Q: The target is a SnoaL-like domain-containing protein from Actinomycetes: MTAPARTDAPLGTAGPARPASWQVQAEVQDFYARQMRLLDEGRAEEWAETFTEDGVFAQNVKPEPWRGRAEIAARMRVGLDRLAARPVTRRHWLGMLIVDEGEEPGTWRCRFYALVFEVPDGGDPRPHLSAPGEDLLVRGEDGRLRIRHRLVEHDGAV

The starting antibody Fv, numbered sequentially along each chain, is: VH: QVQLVQSGAEVKKPGSSVKVSCKASGYTFSNYAINWVRQAPGQGLEWMGWIFAGKDLQYYNPKFKGRVTITADKSTSTAYMELSSLRSEDTAVYYCARLGESDALDYWGQGTTVTVSS VL: DIVMTQSPDSLAVSLGERATINCRSSQSLLDDSGKNYLEWYQQKPGQPPKLLIYKASNRASGVPDRFSGSGSGTDFTLTISSLQAEDVAVYYCFHNYSAPYTFGGGTKVEIK

Structure prediction before any mutation:
């Protein structure tokens, strides 16, 4: 059993958030892995269950964030159905995780890089999307992690 | 070069069915969706549905779902559209078109005129 | 369903003059990668439609550079900078953002 790593900085110092415990970091890695599998398999509604009911998904390439699980599911379903008409498969990778304690108990702030590859039928994998992102994760009363707020900022967007 | 060649004109009676073919050449048929679009005389274009043979997936415009069946034969690189319970308002030119890599209908068949005479 | 509204229904333009066709969608056609799923098609009498513009602003292969597309989200424009005799046709906007896919009502372009 190990304590989280801490700096020698005084308590209450404004600045970088403190790292989550190793157990939480491992849990977050597993959470993202399962979430990305749902997305890659076209399971929009199950993927949306990884957000809280009042969850927000913001992207710099959209004029408005998607608000609430129902809208998030419906909007993602549209995108996945559009992809189904095309001769490609996608692979979503979330990595380079920085998982810090959030401001409220049972919350965490996770920063990540998102990479998405497209694999054309009969072709080589190619980069489709690169984006840094940040999640506010919360633990629900059922003990499960969910995303309350996701921000993704697509590289190269104008 | 990509070609979509459709079956010839049809004259049908109300209540019958018509099956239009669309034979693809010049590309790997199973890797692209074939869309069906119709145009009544003097009217605009109306999307009917698509089939992606390689994924074994179809999608129908709900307006036609009860009457339209879209199929494909990968061994002959041919898509089919069958419209049942024909009415006079189904008189139209029926087109097939490929959804290409640009996410647009980049190649079109020549059209098949279906006339439903009362 | 996404409704596509074109204006005008028809227009007459003198040879060599600018023609402008507008298309408005009832919902945004912009995806999360910044692409607009809006296309323009040209249809001459007795012929199938021909793709002119894809992703709102990209000319398809072989399309003369007098044709240009612009706009984003819900408002799009097809411009023919110098109308030629062979440009007499009906022009349609179309989306494949989400099924069912729909066309605009068409705009008939004539030489005055």
């Amino acid at each position: 059993m190990t304590a989280p790593a801490r700096t020698d900085a005084p308590l209450g110092t404004a600045g970088p958030a403190r790292p989550a415990s190793w157990q939480v970091q491992a849990e977050v890695q597993d959470f993202y892995a399962r979430q990305m599998r749902l997305l890659d398999e076209g399971r929009a509604e199950e993927w949306a269950e990884t957000f809280t009911e009042d969850g927000v998904f913001a992207q710099n390439v959209k004029p408005e964030p998607w608000r609430g699980r129902a809208e998030i599911a419906a909007r993602m379903r549209v995108g996945l159905d559009r992809l189904a008409a095309r001769p490609v498969t996608r692979r979503h990778w979330l990595g380079m995780l920085i998982v810090d304690e959030g401001e409220e108990p049972g919350t965490w702030r996770c920063r990540f890089y998102a990479l998405v590859f497209e694999v054309p039928d009969g072709g080589d994998p190619r980069p489709h999307l690169s984006a840094p992102g940040e999640d506010l994760l919360v633990r629900g009363e059922d003990g499960r992690l969910r995303i309350r707020h996701r921000l993704v900022e697509h590289d190269g967007a104008v | 070069q990509v070609q979509l060649v459709q079956s010839g004109a049809e004259v049908k009676k109300p209540g019958s069915s018509v099956k239009v073919s669309c034979k693809a050449s010049g590309y790997t048929f199973s890797n692209y969706a074939i869309n069906w679009v119709r145009q009544a005389p003097g009217q605009g274009l109306e999307w009917m549905g698509w089939i992606f043979a390689g994924k074994d997936l179809q999608y129908y415009n709900p307006k036609f779902k009860g009457r339209v069946t879209i199929t494909a034969d990968k061994s002959t690189s041919t898509a089919y559209m069958e419209l049942s319970s024909l009415r006079s308002e189904d008189t139209a030119v029926y087109y097939c078109a490929r959804l290409g890599e640009s996410d647009a209908l980049d190649y079109w068949g020549q059209g098949t005129t279906v006339t439903v005479s009362s | 369903d996404i409704v596509m509204t074109q204006s005008p229904d028809s227009l007459a333009v003198s040879l060599g003059e600018r023609a402008t066709i507008n298309c408005r969608s009832s919902q945004s056609l912009l995806d999360d990668s910044g692409k607009n799923y809006l296309e323009w098609y040209q249809q001459k009498p007795g012929q199938p439609p021909k793709l002119l513009i894809y992703k709102a602003s990209n000319r398809a292969s072989g399309v003369p550079d007098r044709f240009s597309g612009s706009g984003s989200g819900t408002d799009f424009t097809l411009t023919i900078s110098s109308l030629q005799a062979e440009d007499v046709a009906v022009y349609y906007c179309f989306h494949n953002y989400s099924a069912p896919y729909t066309f605009g009502g068409g705009t008939k372009v004539e030489i005055k």

A: All structures and outcomes here are computed predictions, untested by experiment.

Q: What happens with tyrosine in place of heavy-chain Asn31 and Trp50, and asparagine in place of light-chain Asp31?

A: The mutant scores far below the starting design, with no reliable placement. Originally, Trp50 rests against target Ala85, Asp31's backbone hydrogen-bonds to target Lys62, and Asn31 grazes target Pro87 and Asp121. Any of the edits could be responsible.

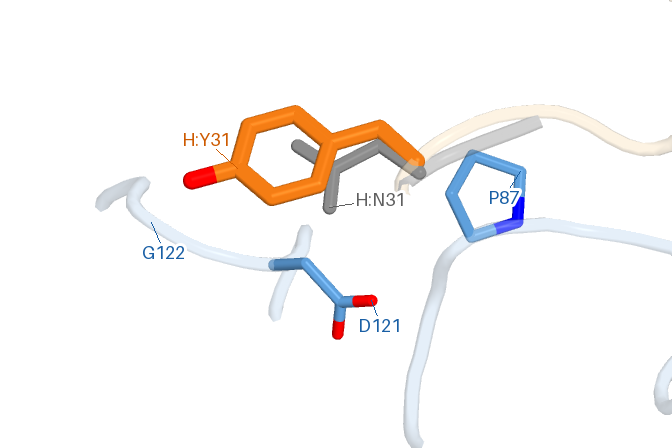
Tyrosine in place of heavy-chain Asn31 near target Pro87 and Asp121, with the old side chain gray, the new orange and target residues blue. Dashes in these pictures mark polar contacts in a single prediction; a bond that most other predictions lack is treated as absent in the text.

Q: And histidine in place of heavy-chain Phe52 and Leu99, with glutamate in place of light-chain Asp32?

A: It scores about level with the start. His52 only brushes the target Ala85 region that Phe52 covers, while His99 keeps its Ala85 contact. Glu32 still meets target Lys62 but loses a backbone hydrogen bond to His154. Gains elsewhere, including heavy-chain Lys55 bonding to target Val88's backbone, may compensate. The start remains the current lead.

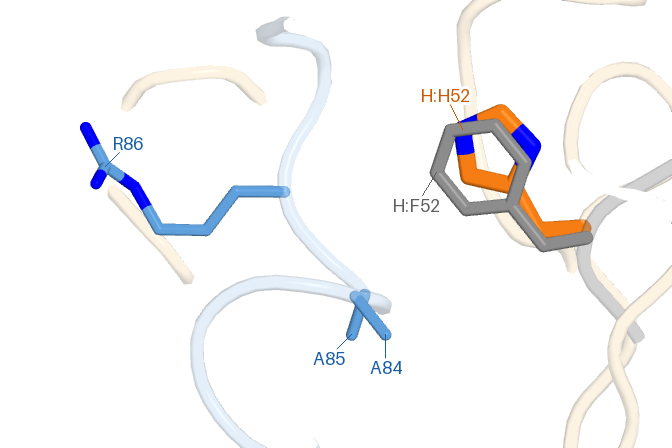
Histidine in place of heavy-chain Phe52, beside target Ala84, Ala85 and Arg86.

Q: What about phenylalanine in place of heavy-chain Leu57 and leucine in place of light-chain Tyr37?

A: The pair is predicted to destabilize the complex severely, leaving its arrangement uncertain. Tyr37 in CDR-L1 lies against target Arg82, and leucine may poorly replace that flat ring. Phenylalanine also adds bulk where Leu57 skims target Ala84.

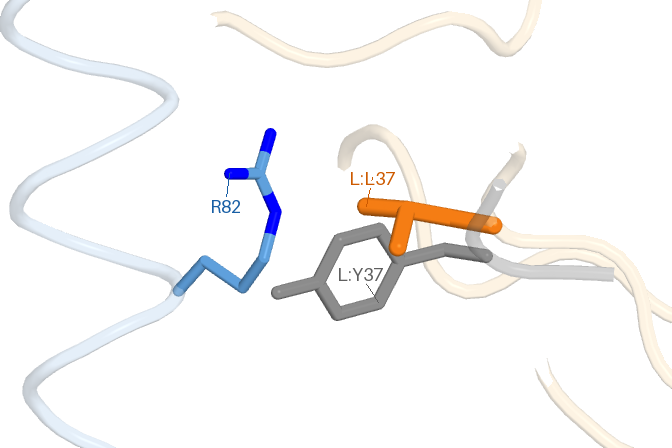
Leucine in place of light-chain Tyr37, near target Arg82.

Q: Suppose the light chain has aspartate in place of Tyr97 and glycine in place of Ser98?

A: Predicted binding is greatly diminished, and no dependable pose emerges. Both original CDR-L3 residues contact target Val78, and Tyr97 also lies against Arg82 and bonds to it through the backbone. Smaller side chains probably leave this helix uncovered.

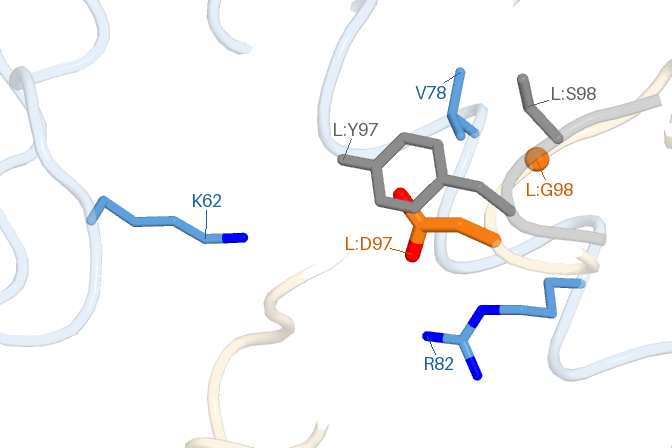
Aspartate and glycine in place of light-chain Tyr97 and Ser98, with target Val78 and Arg82.

Q: How about arginine in place of heavy-chain Asn31, lysine in place of heavy-chain Glu101, and asparagine in place of light-chain Asp32?

A: This mutant is predicted to improve binding and becomes the current lead. Arg31 in CDR-H1 turns a glancing contact into a salt bridge with target Asp121. Lys101 grazes target Pro87, where glutamate has no steady partner. Asn32 trades the bond to target His154 for one to Lys62 and meets Val61. Heavy-chain Tyr59 also reaches target Asp81. The charge pairing plausibly helps, though no edit is isolated.

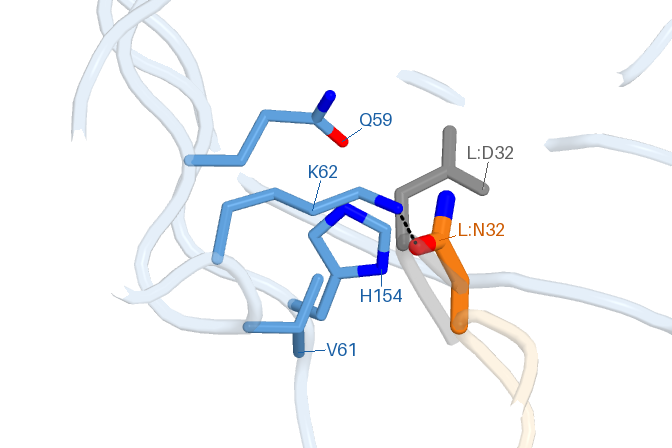
Asparagine in place of light-chain Asp32, among target Gln59, Val61, Lys62 and His154.

Q: What comes of asparagine in place of heavy-chain Arg31, with phenylalanine in place of heavy-chain Leu57 and light-chain Tyr101?

A: It scores far below the current lead, without a credible pose. Asparagine cannot form the salt bridge to target Asp121, but the start manages without it. That casts suspicion on Phe57, seen in an earlier large drop, or on removing Tyr101's hydroxyl near target Ala85.

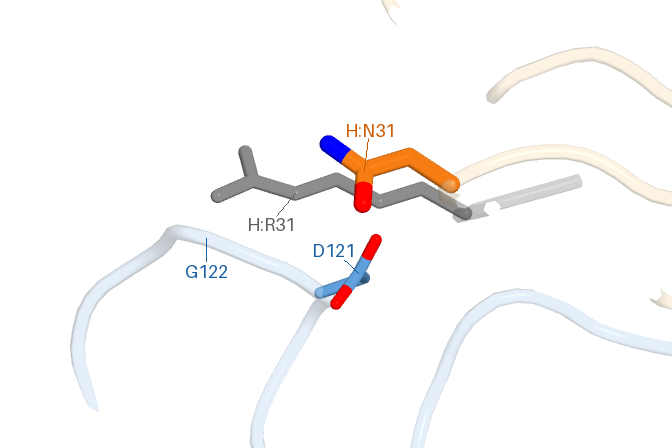
Asparagine in place of heavy-chain Arg31, near target Asp121 and Gly122.

Q: And in the light chain, serine in place of Asn32, asparagine in place of Tyr97, and alanine in place of Ser98?

A: A large destabilization is predicted, with the placement unresolved. Serine may be too short for Asn32's contacts with target Val61 and Lys62, and asparagine lacks the ring Tyr97 lays against target Arg82. Ser98 has little contact to lose.

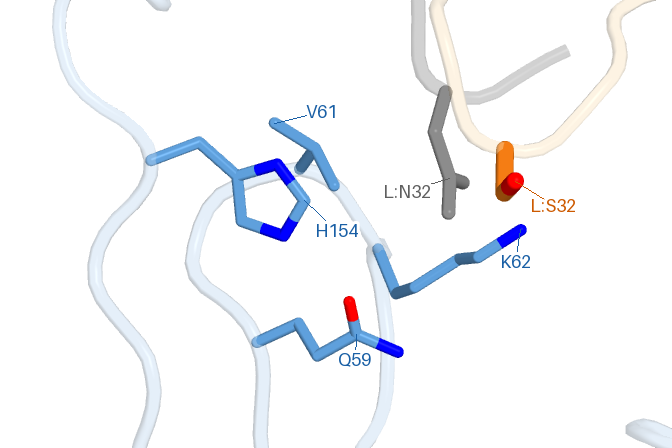
Serine in place of light-chain Asn32, near target Val61 and Lys62.

Q: What of glutamine in place of heavy-chain Arg31, leucine in place of heavy-chain Asp103, and valine in place of light-chain Tyr97?

A: These are predicted to impair binding heavily, and no pose is trustworthy. Neutral residues cannot keep Arg31's salt bridge to target Asp121 or Asp103's to target Arg86. The ring against target Arg82 goes too.

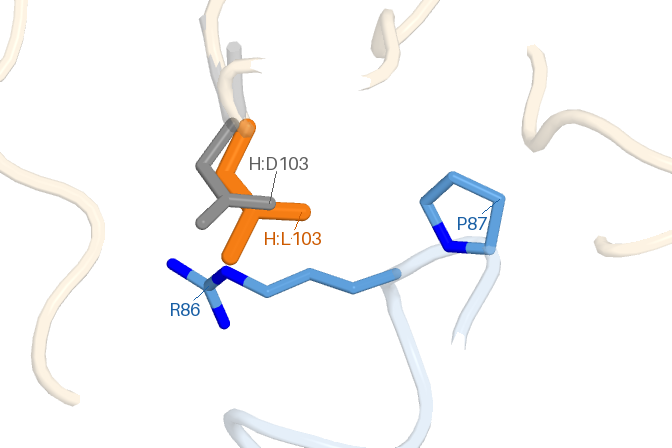
Leucine in place of heavy-chain Asp103, near target Arg86 and Pro87.

Q: How do leucine in place of heavy-chain Tyr32, tyrosine in place of heavy-chain Leu99, and arginine in place of light-chain Ser98 fare?

A: They score far below the current lead, with no settled geometry. Tyr32 normally covers target Pro87, and Leu99 fits against target Ala85 and Arg86. Tyrosine may crowd that spot, while arginine adds positive charge facing an arginine-bearing helix.

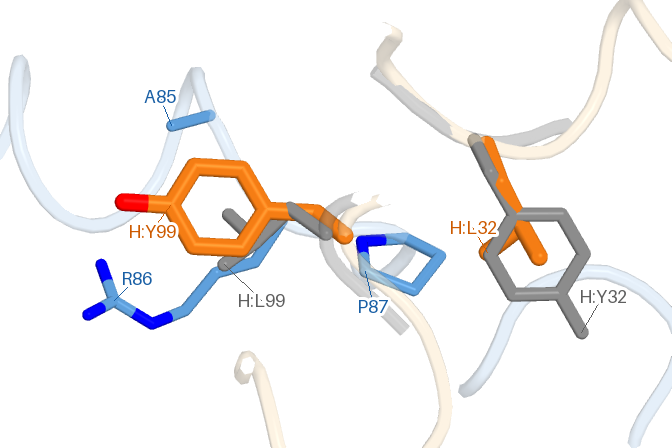
Tyrosine and leucine in place of heavy-chain Leu99 and Tyr32, near target Ala85, Arg86 and Pro87.

Q: What about aspartate in place of heavy-chain Tyr32, arginine in place of heavy-chain Leu99, and proline in place of light-chain Tyr37?

A: Binding is predicted to diminish sharply, and the pose is indeterminate. The rings against target Pro87, Arg82 and Arg86 are removed, and Arg99 could repel Arg86. Since histidine is tolerated at 99 in an earlier mutant, size or charge may matter more than polarity.

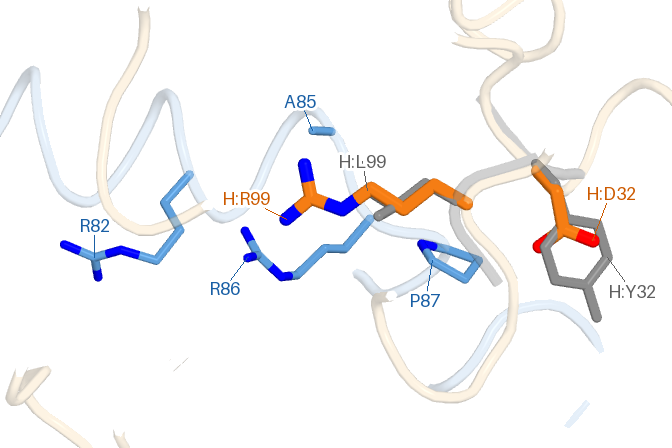
Arginine and aspartate in place of heavy-chain Leu99 and Tyr32, near target Ala85, Arg86 and Pro87.

Q: And proline in place of heavy-chain Lys101, serine in place of heavy-chain Asp103, and threonine in place of light-chain Tyr37?

A: This mutant scores plainly below the current lead. Ser103 hydrogen-bonds to target Arg86, a probably weaker substitute for the salt bridge. Thr37 loses the contacts with target Arg82 and Arg86, and Pro101 has no steady partner.

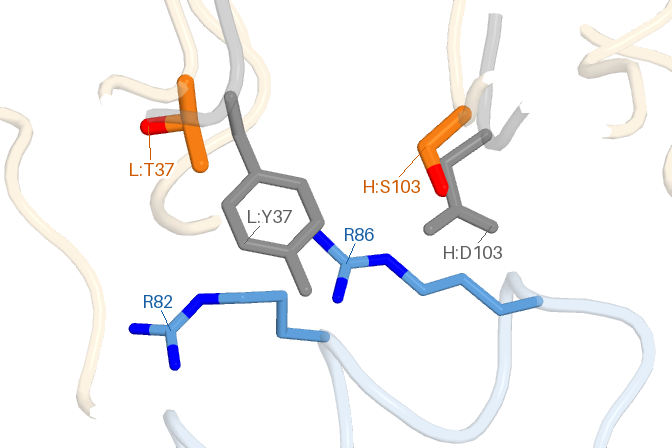
Serine in place of heavy-chain Asp103 and threonine in place of light-chain Tyr37, with target Arg82 and Arg86.

Q: What follows from threonine in place of heavy-chain Tyr32 and arginine in place of light-chain Tyr97?

A: The prediction is a greatly destabilized complex of uncertain shape. Threonine offers target Pro87 less surface than a ring does, and arginine puts a like charge where Tyr97 meets target Arg82.

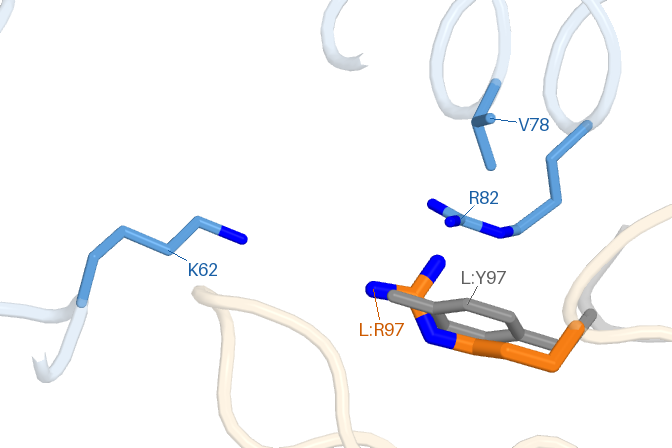
Arginine in place of light-chain Tyr97, near target Val78 and Arg82.

Q: Suppose the heavy chain has glutamate in place of Leu57 and alanine in place of Asp103?

A: That is predicted to impair binding severely, with no convincing placement. Alanine offers target Arg86 neither a charge nor serine's hydroxyl. Glutamate may also be ill suited beside nonpolar target Ala84.

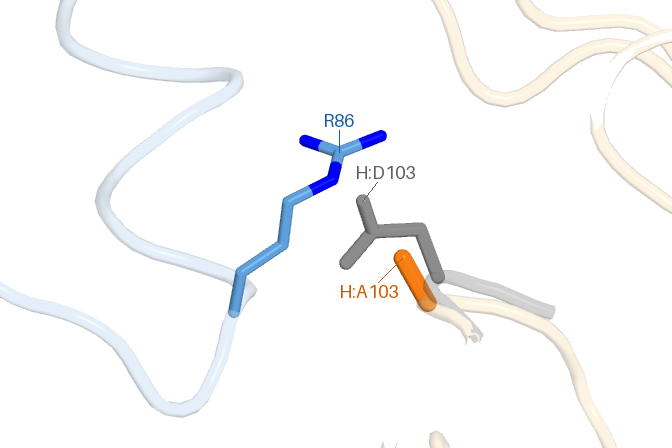
Alanine in place of heavy-chain Asp103, near target Arg86.

Q: What about light-chain threonine in place of Asn96, isoleucine in place of Ala99, and tryptophan in place of Tyr101?

A: These CDR-L3 edits are predicted to boost binding greatly, giving the new current lead. Thr96 hydrogen-bonds to target Arg86, which asparagine only skims. Trp101's larger ring settles against target Ala85, firming up a marginal contact. Position 99 has no steady target contact before or after, so its role is unexplained. The credit is shared.

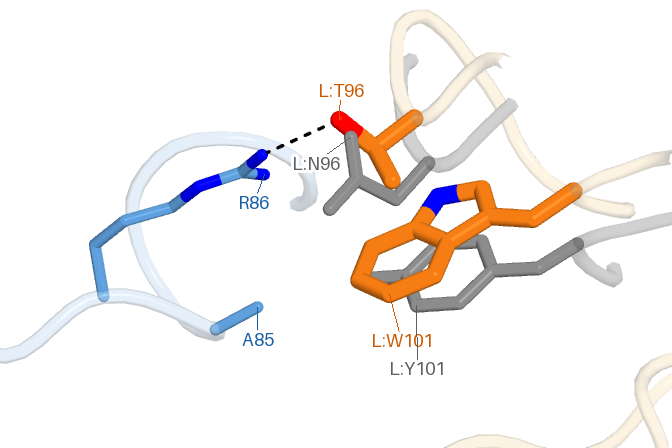
Threonine and tryptophan in place of light-chain Asn96 and Tyr101, with target Ala85 and Arg86.

Q: And heavy-chain leucine in place of Trp50, with valine in place of Phe52?

A: The pair scores above the current lead and replaces it. Both CDR-H2 positions lose contact: Leu50 merely grazes target Ala85, and Val52 keeps Ala85 but gives up Arg86 and Pro87. However, heavy-chain Leu57 and Tyr59 now rest against target Ala84. Less bulk may let the loop seat more closely.

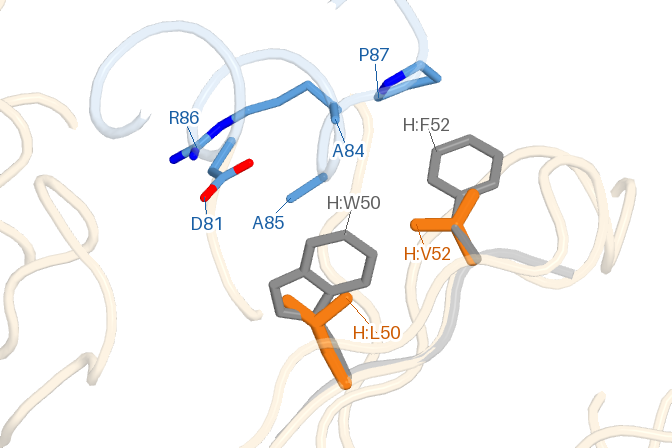
Leucine and valine in place of heavy-chain Trp50 and Phe52, with target Asp81, Ala84 and Ala85.

Q: What happens with leucine in place of heavy-chain Asp103, proline in place of light-chain Asp31, and tryptophan in place of light-chain Tyr97?

A: Predicted binding is much diminished, and the pose is unreliable. Leucine forfeits the salt bridge to target Arg86, proline may distort CDR-L1, and tryptophan may be oversized against target Val78 and Arg82.

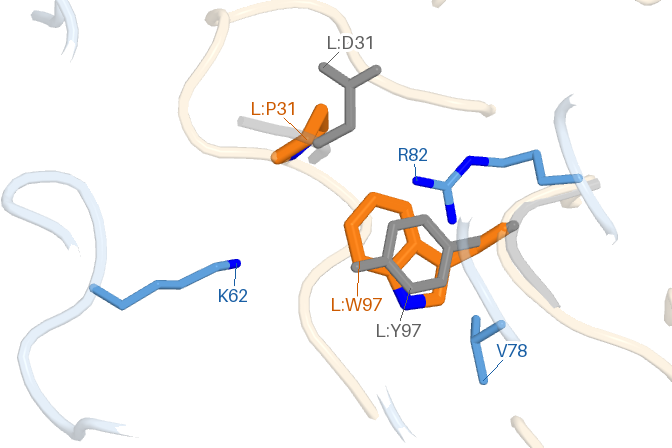
Tryptophan and proline in place of light-chain Tyr97 and Asp31, near target Lys62, Val78 and Arg82.

Q: Which design comes out best, and what does this target want?

A: The best scores far above the start and has a confidently predicted interface. It carries heavy-chain Arg31, Leu50, Val52 and Lys101, and light-chain Asn32, Thr96, Ile99 and Trp101: VH: QVQLVQSGAEVKKPGSSVKVSCKASGYTFSRYAINWVRQAPGQGLEWMGLIVAGKDLQYYNPKFKGRVTITADKSTSTAYMELSSLRSEDTAVYYCARLGKSDALDYWGQGTTVTVSS VL: DIVMTQSPDSLAVSLGERATINCRSSQSLLDNSGKNYLEWYQQKPGQPPKLLIYKASNRASGVPDRFSGSGSGTDFTLTISSLQAEDVAVYYCFHTYSIPWTFGGGTKVEIK

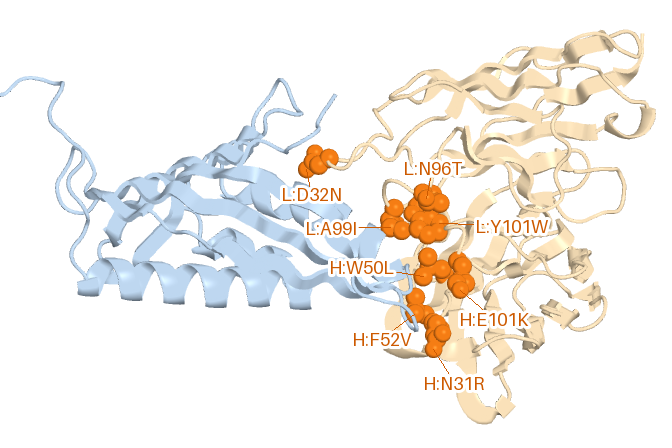
The final complex, with the target pale blue, the binder pale orange and side chains that differ from the start as orange spheres.

The predictions favor surrounding target Arg86 with an acid at heavy-chain 103 and a small hydroxyl at light-chain 96. They favor tyrosines at light-chain 37 and 97 against target Arg82, and at heavy-chain 32 against target Pro87.

Around target Ala84 and Ala85, they favor aliphatic residues at heavy-chain 50, 52, 57 and 99, with tryptophan at light-chain 101. Heavy-chain Lys55 bonds to the target backbone, and heavy-chain Tyr59 to target Asp81. At the edges, heavy-chain Arg31 suits target Asp121, and light-chain Asn32 suits target Gln59 and Val61.

They disfavor removing the Asp103 charge, replacing the tyrosines against target Arg82 and Pro87, and adding bulk or charge at heavy-chain 57 and 99. Because the edits come in groups, each preference remains an inference.